Editing a minibinder against a DUF4440 domain-containing protein

The target is a DUF4440 domain-containing protein from Pseudomonadota.

Target sequence: MKLKAQTPKILQLAALATALLTLTAFHPGAHDTERSASTNPITDRPPATTAVGTVEAFHSALVRGDTQAALALLADDVLIFESGGVERSKAEYASHHLHADAEFSMAVKRTLESRSTVGSEMFAWVTSVEKVTGTFRNSTINSRSIETMLLTKSAAGWQISHIHWSSAKTLKKFR

Starting binder: DSDEEEEEILSAFSDPSMKKLAKKMLKFAKKAKKNGMSPEEFLEVLDKLAEKDKNNPEIKRMFASAFIIFII

The predicted pose of the binder on its target:
């Protein structure tokens, strides 16, 4: 039923305005949440697919060169920031960096140094810091990859909606 | 830069009403971050806002974009 996909924009605006007014009056910085102790996202729930599992499956697919499996985990309108560039869709990523990313991933070893996960019913934020080492076309690779992924839950399960990749290899600061 | 990323995000919305709504949502994300809202609280707010439209790709894109600005 495409009526839901075409929900009138007036209704969306009203919902957003209500949320903005509520948050402004609430002043979230002045109030410690009453649900921080009792409503924290459950990290050990019995799910069929998890957001972290989706992130790991994406990288596993790249490492084995399975670009179709990697694409299947991306939302159609995924937004990817990398090296100052932007891809605005799964199709754009596929025609641009996907194959190069797969070739690189097949040549290097990634070692997870830390991961932070925050999730809700429909959204998840997964941040990973990885050490990337190996040899690619006779060049020594020794870098730190910082990856931020935002995932959204759909009827088909979790999909990656945003990726931000950066590598710290220079003296350029990180804040 | 967050200003440059904000412009990239806003360029994805061609409908003027959606672009206006996206601007308000991005401003809300900046304010929530500045006031110390935790990521957990922000995602729960997004759940509530998306509850009626959880299968609407334009709404999910706007909320994902707001969270991008929140974490940057």
């Amino acid at each position: 039923m495409k009526l839901k996909a075409q929900t009138p924009k007036i209704l969306q605006l009203a919902a957003l305005a209500t949320a903005l007014l509520t948050l402004t009056a609430f002043h979230p910085g002045a109030h410690d949440t009453e649900r921080s102790a009792s409503t924290n996202p459950i990290t050990d729930r019995p799910p069929a697919t998890t957001a972290v599992g989706t992130v790991e499956a994406f990288h596993s697919a790249l490492v084995r060169g399975d670009t179709q499996a990697a694409l299947a985990l991306l939302a159609d309108d995924v937004l990817i920031f990398e090296s100052g560039g932007v891809e605005r869709s799964k199709a754009e990523y596929a025609s641009h960096h996907l194959h190069a990313d797969a070739e690189f991933s097949m040549a290097v070893k990634r070692t997870l140094e830390s991961r932070s996960t925050v999730g809700s019913e429909m959204f998840a934020w997964v941040t990973s810091v990885e050490k990337v080492t190996g040899t690619f076309r006779n060049s020594t690779i020794n870098s730190r990859s910082i990856e931020t992924m935002l995932l959204t839950k759909s009827a088909a399960g979790w999909q990656i909606s945003h990726i931000h990749w950066s590598s710290a290899k220079t003296l350029k600061k990180f804040r | 830069d967050s200003d440059e990323e904000e412009e990239e995000i806003l360029s994805a919305f061609s409908d003027p009403s959606m672009k206006k709504l996206a601007k308000k949502m991005l401003k809300f994300a900046k304010k929530a971050k500045k006031n110390g809202m935790s990521p957990e609280e922000f995602l729960e707010v997004l759940d509530k806002l998306a509850e009626k439209d959880k299968n609407n790709p334009e709404i999910k894109r706007m909320f994902a974009s707001a969270f991008i600005i929140f974490i940057i």

All structures and binding outcomes here are computed, and none has been measured.

The first trial makes E8I and F67M in the binder, and predicted affinity is much higher. On the first helix, I8 gives up a salt bridge and backbone hydrogen bond with the target's R88 to lie against its F81 and V86. On the fourth, flexible M67 keeps the target's W125 and L150 and adds F123. The pose shifts, bringing the binder's F42, L43 and F70 onto that tryptophan too. Broader hydrophobic contact probably explains the gain, and this design becomes the parent.

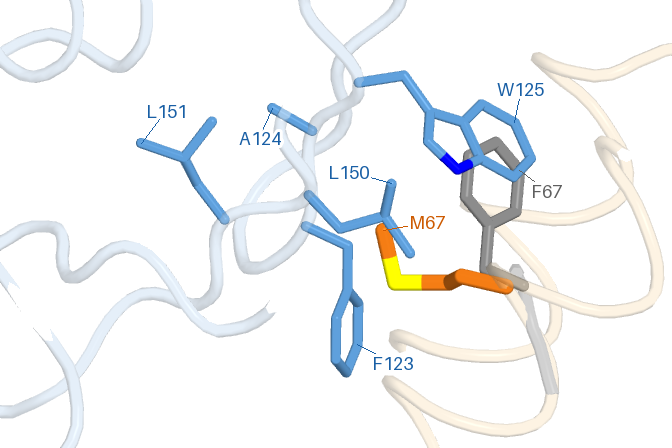
F67M near the target's F123, W125 and L150, with the old side chain gray, the new one orange and target residues blue. The close-ups each come from a single predicted structure, whose polar contacts are dashed; the text goes by what most predictions agree on, which may be fewer bonds.

L43F and L46M, both on the third helix, send computed binding far down. F43 trades the target's G119 for A124 and L150, while M46 keeps its F123 contact. The binder moves, and its F42, M67 and F70 lose the target's W125, suggesting that the new side chains fit this surface less well. The parent stays.

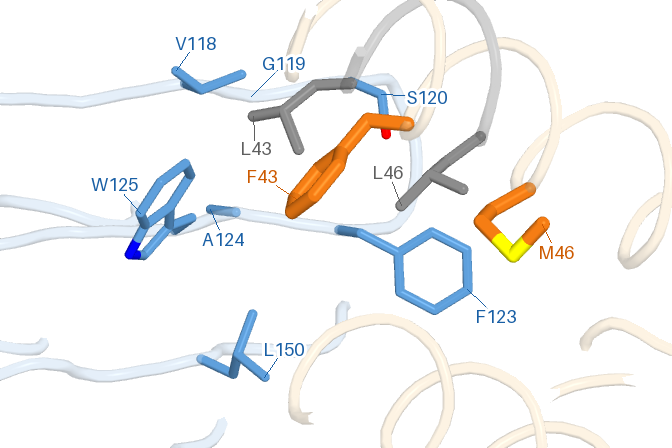
L43F and L46M beside the target's V118, F123 and W125.

With D47L and A64H, the design is much less likely to bind, by the model, and has no reliable pose to inspect. In the parent, D47 hydrogen-bonds to the target's S120 and the backbone of E121 and M122, which a leucine side chain cannot do. Histidine might also crowd the spot where A64 grazes the target's L150 and S161. Both edits are dropped.

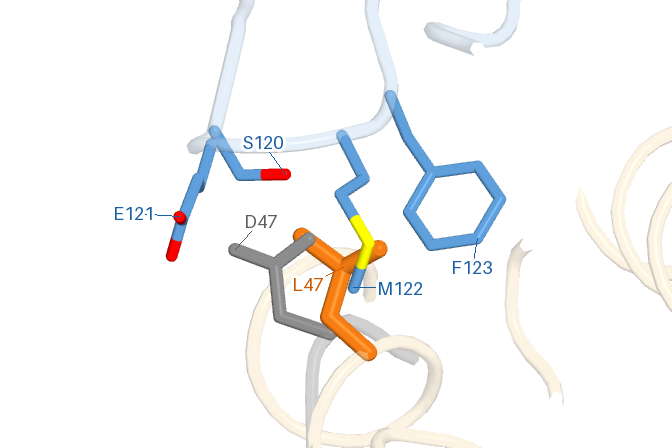
D47L overlaid on the parent's pose, by the target's S120, E121 and M122.

S11E and E40Q bring a predicted gain. Serine only brushed the target's R88, whereas the longer, negative E11 forms a salt bridge with it. Q40 stays against the target's V118 and adds a hydrogen bond to the G119 backbone, helped perhaps by its amide, which can donate where glutamate cannot. The pose adjusts, and this is the new parent.

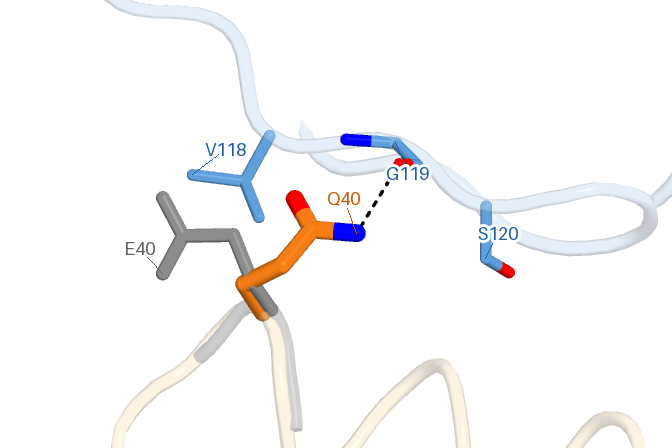
E40Q next to the target's V118 and G119.

Computed binding falls steeply with A50M and I68Q. Binder residue 50 keeps the target's F123 but loses M122. Q68 gains a hydrogen bond to the target's H162 but loses L150, and in the shifted pose the binder's L43 leaves the target's A124. The new bond apparently cannot repay the lost hydrophobic contact, so neither edit is kept.

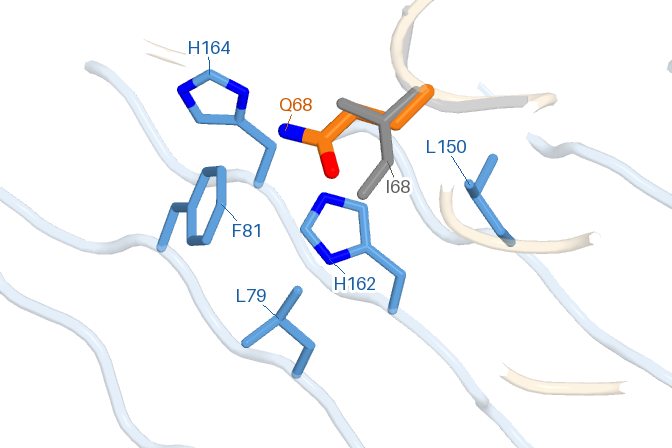
I68Q among the target's F81, L150 and H162.

Next come D47S and F63Y, a large predicted loss. S47 still hydrogen-bonds to the target's S120, but no longer to the backbone of E121 and M122. Y63 meets the target's F123 as phenylalanine did. The missing bonds are the visible suspect, though tyrosine's hydroxyl could carry its own cost. The parent is unchanged.

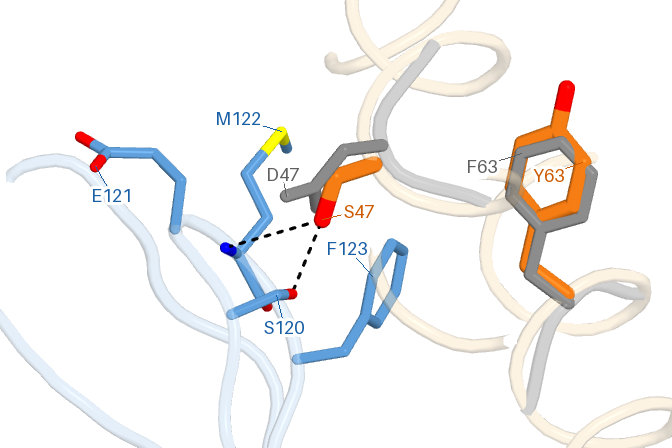
D47S and F63Y with the target's S120 through F123.

Predicted affinity is lower with F28L and R61Q. Neither side chain at 28, on the binder's second helix, holds a steady target contact here. Q61 remains against the target's D77 but lacks the charge for arginine's salt bridge, a plausible cause of the decline. The binder's F42 also slips off the target's W125 as the pose moves. The pair is discarded.

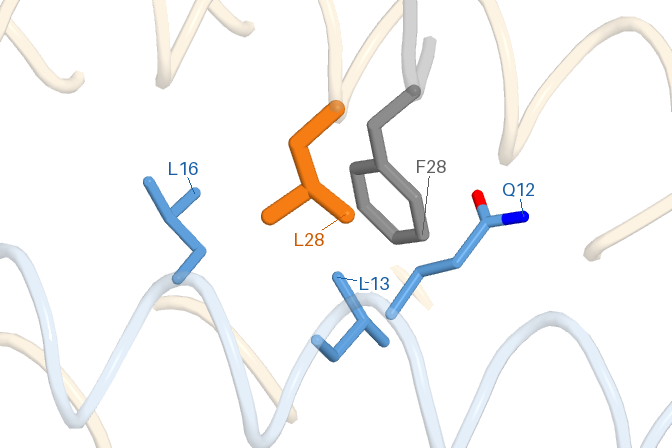
F28L and the target's Q12, L13 and L16.

L46R and A64G make the design far less likely to bind, by the model, which cannot place it with confidence. Arginine puts a charge where leucine lay against the target's F123, and glycine may loosen the binder's fourth helix. Either could be responsible, and the parent stands.

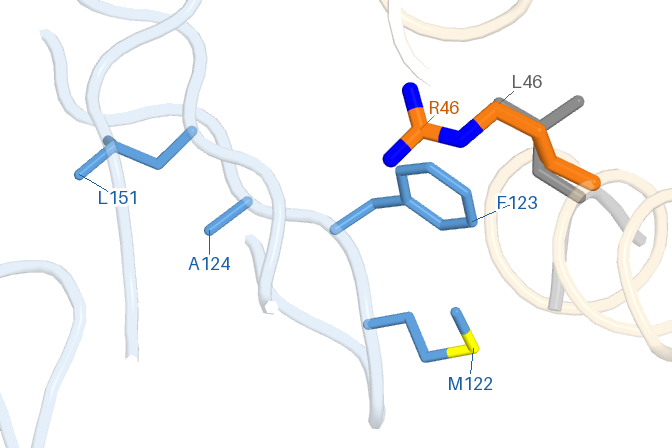
L46R overlaid on the parent's pose, near the target's M122 and F123.

After D47E and L49I, computed binding goes down. E47 keeps hydrogen bonds to the target's S120 and M122 backbone but loses the one to the E121 backbone, while staying close to that residue's negative charge. I49 finds new contacts with the target's A17 and L21, but the binder shifts and its L43 leaves the target's A124. Glutamate may be too long for this loop, and the edits are set aside.

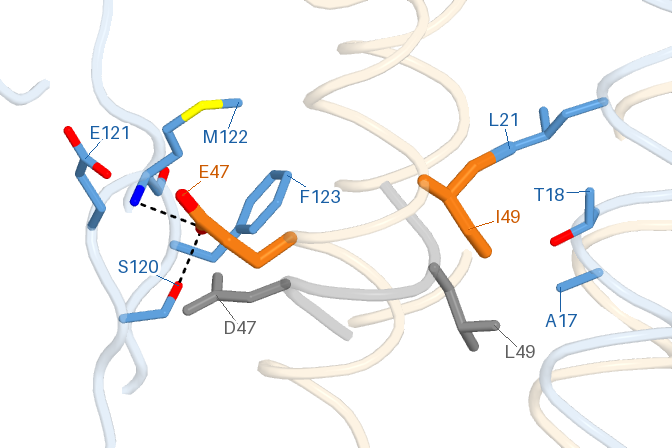
D47E and L49I with the target's A17, L21 and S120 through F123.

E11K and M67F give a heavy predicted loss. Positive K11 cannot replace the salt bridge to the target's R88, and F67 loses the target's F123. The pose moves, separating the binder's P39, F42 and L43 from the target's V118, W125 and A124, respectively. Both edits remove contacts, so the cost cannot be assigned to one, and neither carries forward.

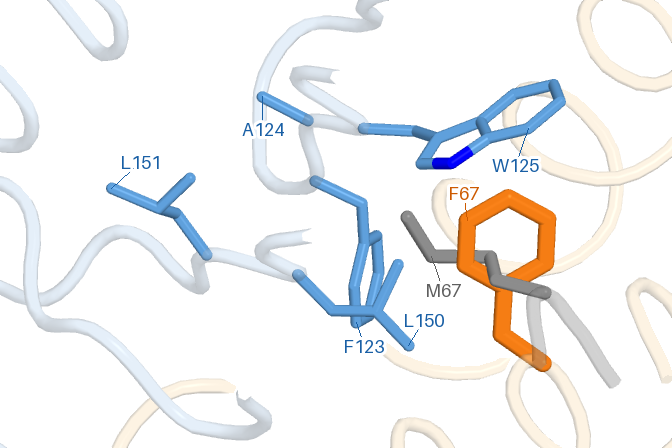
M67F facing the target's F123, W125 and L150.

Predicted affinity is much lower with I9Q and L43E, and no dependable pose emerges. The parent's I9 only skims the target's L79, but L43 nestles among its V118, G119, F123, A124 and W125. Putting a charge into that nonpolar patch seems the likelier problem. The parent remains.

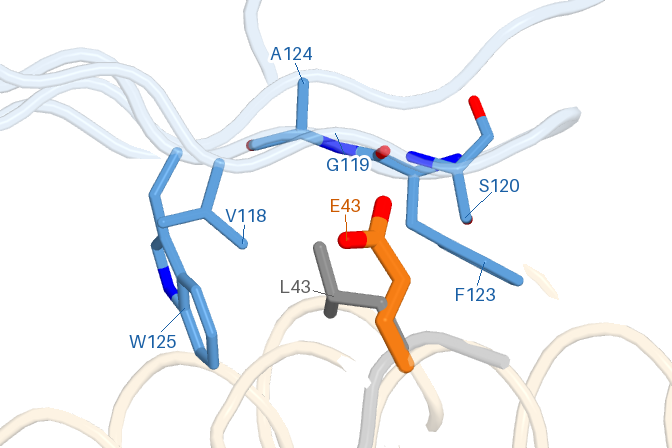
L43E overlaid on the parent's pose, amid the target's V118, F123 and W125.

Pairing D47E with D53H lowers computed binding. H53, in a binder loop, makes fuller contact with the target's T24. Once again E47 lacks the bond to the target's E121 backbone, and the binder's L43 loses the target's A124. The same pattern with a different partner edit strengthens the case for the shorter aspartate, which is retained along with D53.

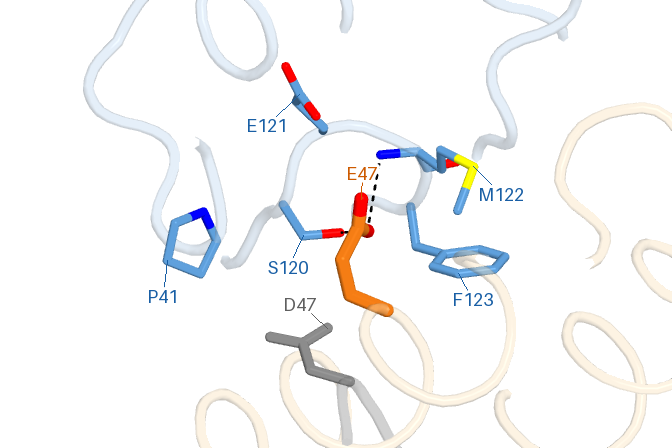
D47E against the target's S120, E121 and M122.

With E41Q and A64V, the design is more likely to bind, by the model. Binder residue 41 has no steady target contact before or after. V64 rests against the target's S161, which alanine scarcely reached, and the adjusted pose brings the binder's K60 onto the target's T152. Valine may fill a small gap, though removing the charge at 41 could also help. This becomes the parent.

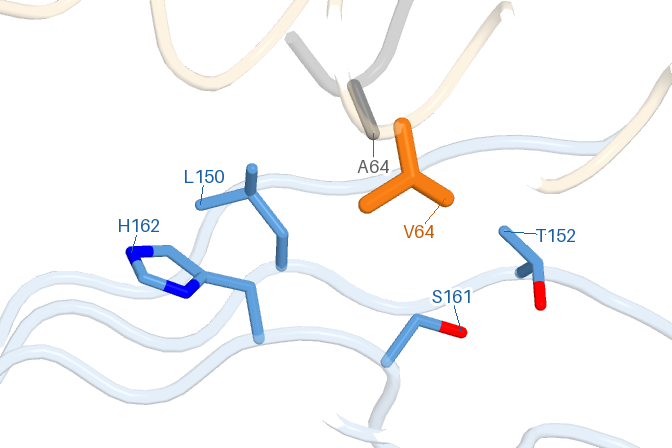
A64V near the target's L150, T152 and S161.

Q40L and F70A produce a predicted loss. L40 keeps the target's V118 but has no amide to bond with the G119 backbone. A70 still reaches the target's W125, with much less surface to offer than an aromatic ring. Either change could account for the drop, and the parent is kept.

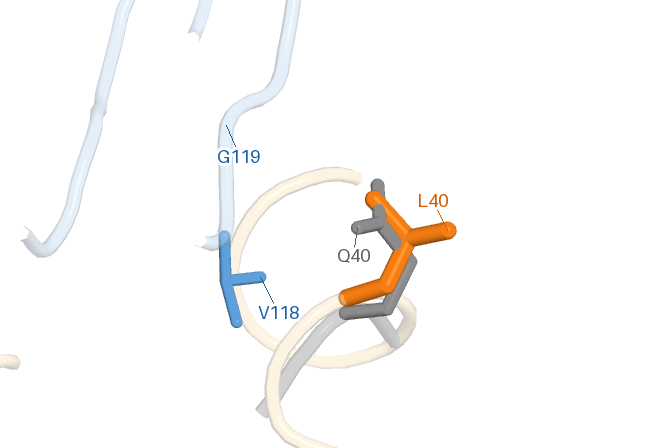
Q40L beside the target's V118 and G119.

E51K and M67F leave predicted affinity about the same. K51, on the third helix, forms a salt bridge with the target's E121, while F67 again loses its F123. The binder shifts: its I71 gains the target's L150, but its F42, L43 and F70 lose W125. Gains and losses may cancel, or phenylalanine may cost little, which would point to E11K in the earlier pairing. The parent holds.

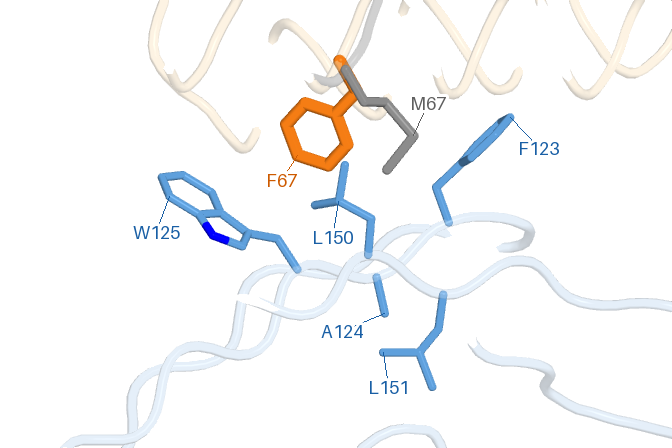
M67F alongside the target's F123, W125 and L150.

Computed binding is essentially unchanged by K31R and K60Q, although the pose moves. Binder residue 31 swaps a glancing contact with the target's L16 for equally light ones with T18 and L21. Q60 leaves the target's T152 and just brushes F123. These contacts appear to matter little, and the edits are not adopted.

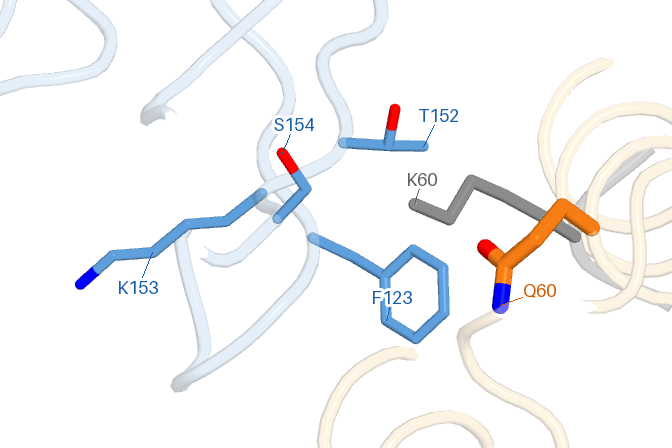
K60Q with the target's F123 and T152.

The best design carries E8I, S11E, E40Q, E41Q, A64V and F67M. Its predicted affinity is far higher than the starting binder's, and its interface is modelled with confidence.

Final binder: DSDEEEEIILEAFSDPSMKKLAKKMLKFAKKAKKNGMSPQQFLEVLDKLAEKDKNNPEIKRMFVSAMIIFII

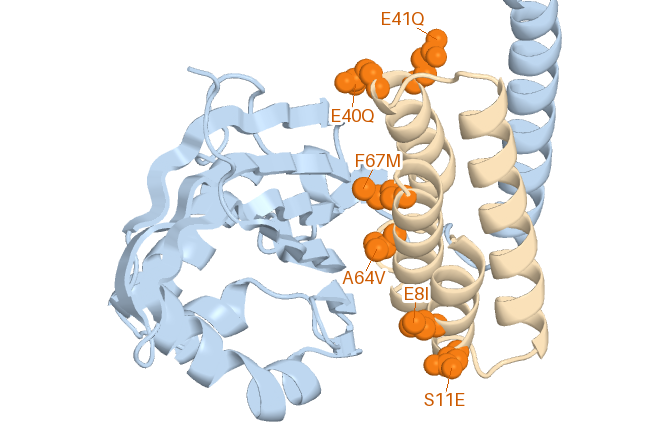
The final complex, with the target pale blue, the binder pale orange and side chains that differ from the start as orange spheres.

Since edits came in pairs, preferences at single positions are inferences. The predictions favor a hydrophobic face over the target's V118, F123, W125 and L150, built from the binder's L43, L46, M67, I68 and F70, with phenylalanine at 67 tolerated alongside K51. They also favor nonpolar I8 against the target's F81 and V86, and compact alanine at binder position 50 and valine at 64.

Around that face, they favor matched polar partners: a short aspartate at 47 for the target's S120 to M122 loop, glutamine at 40 for its G119 backbone, glutamate at 11 for its R88, and arginine at 61 for its D77. They disfavor charged or polar replacements in the hydrophobic face, extra bulk at 43 or 50, a positive charge opposite the target's R88, and replacements for D47 that give up its bonds to the target's backbone.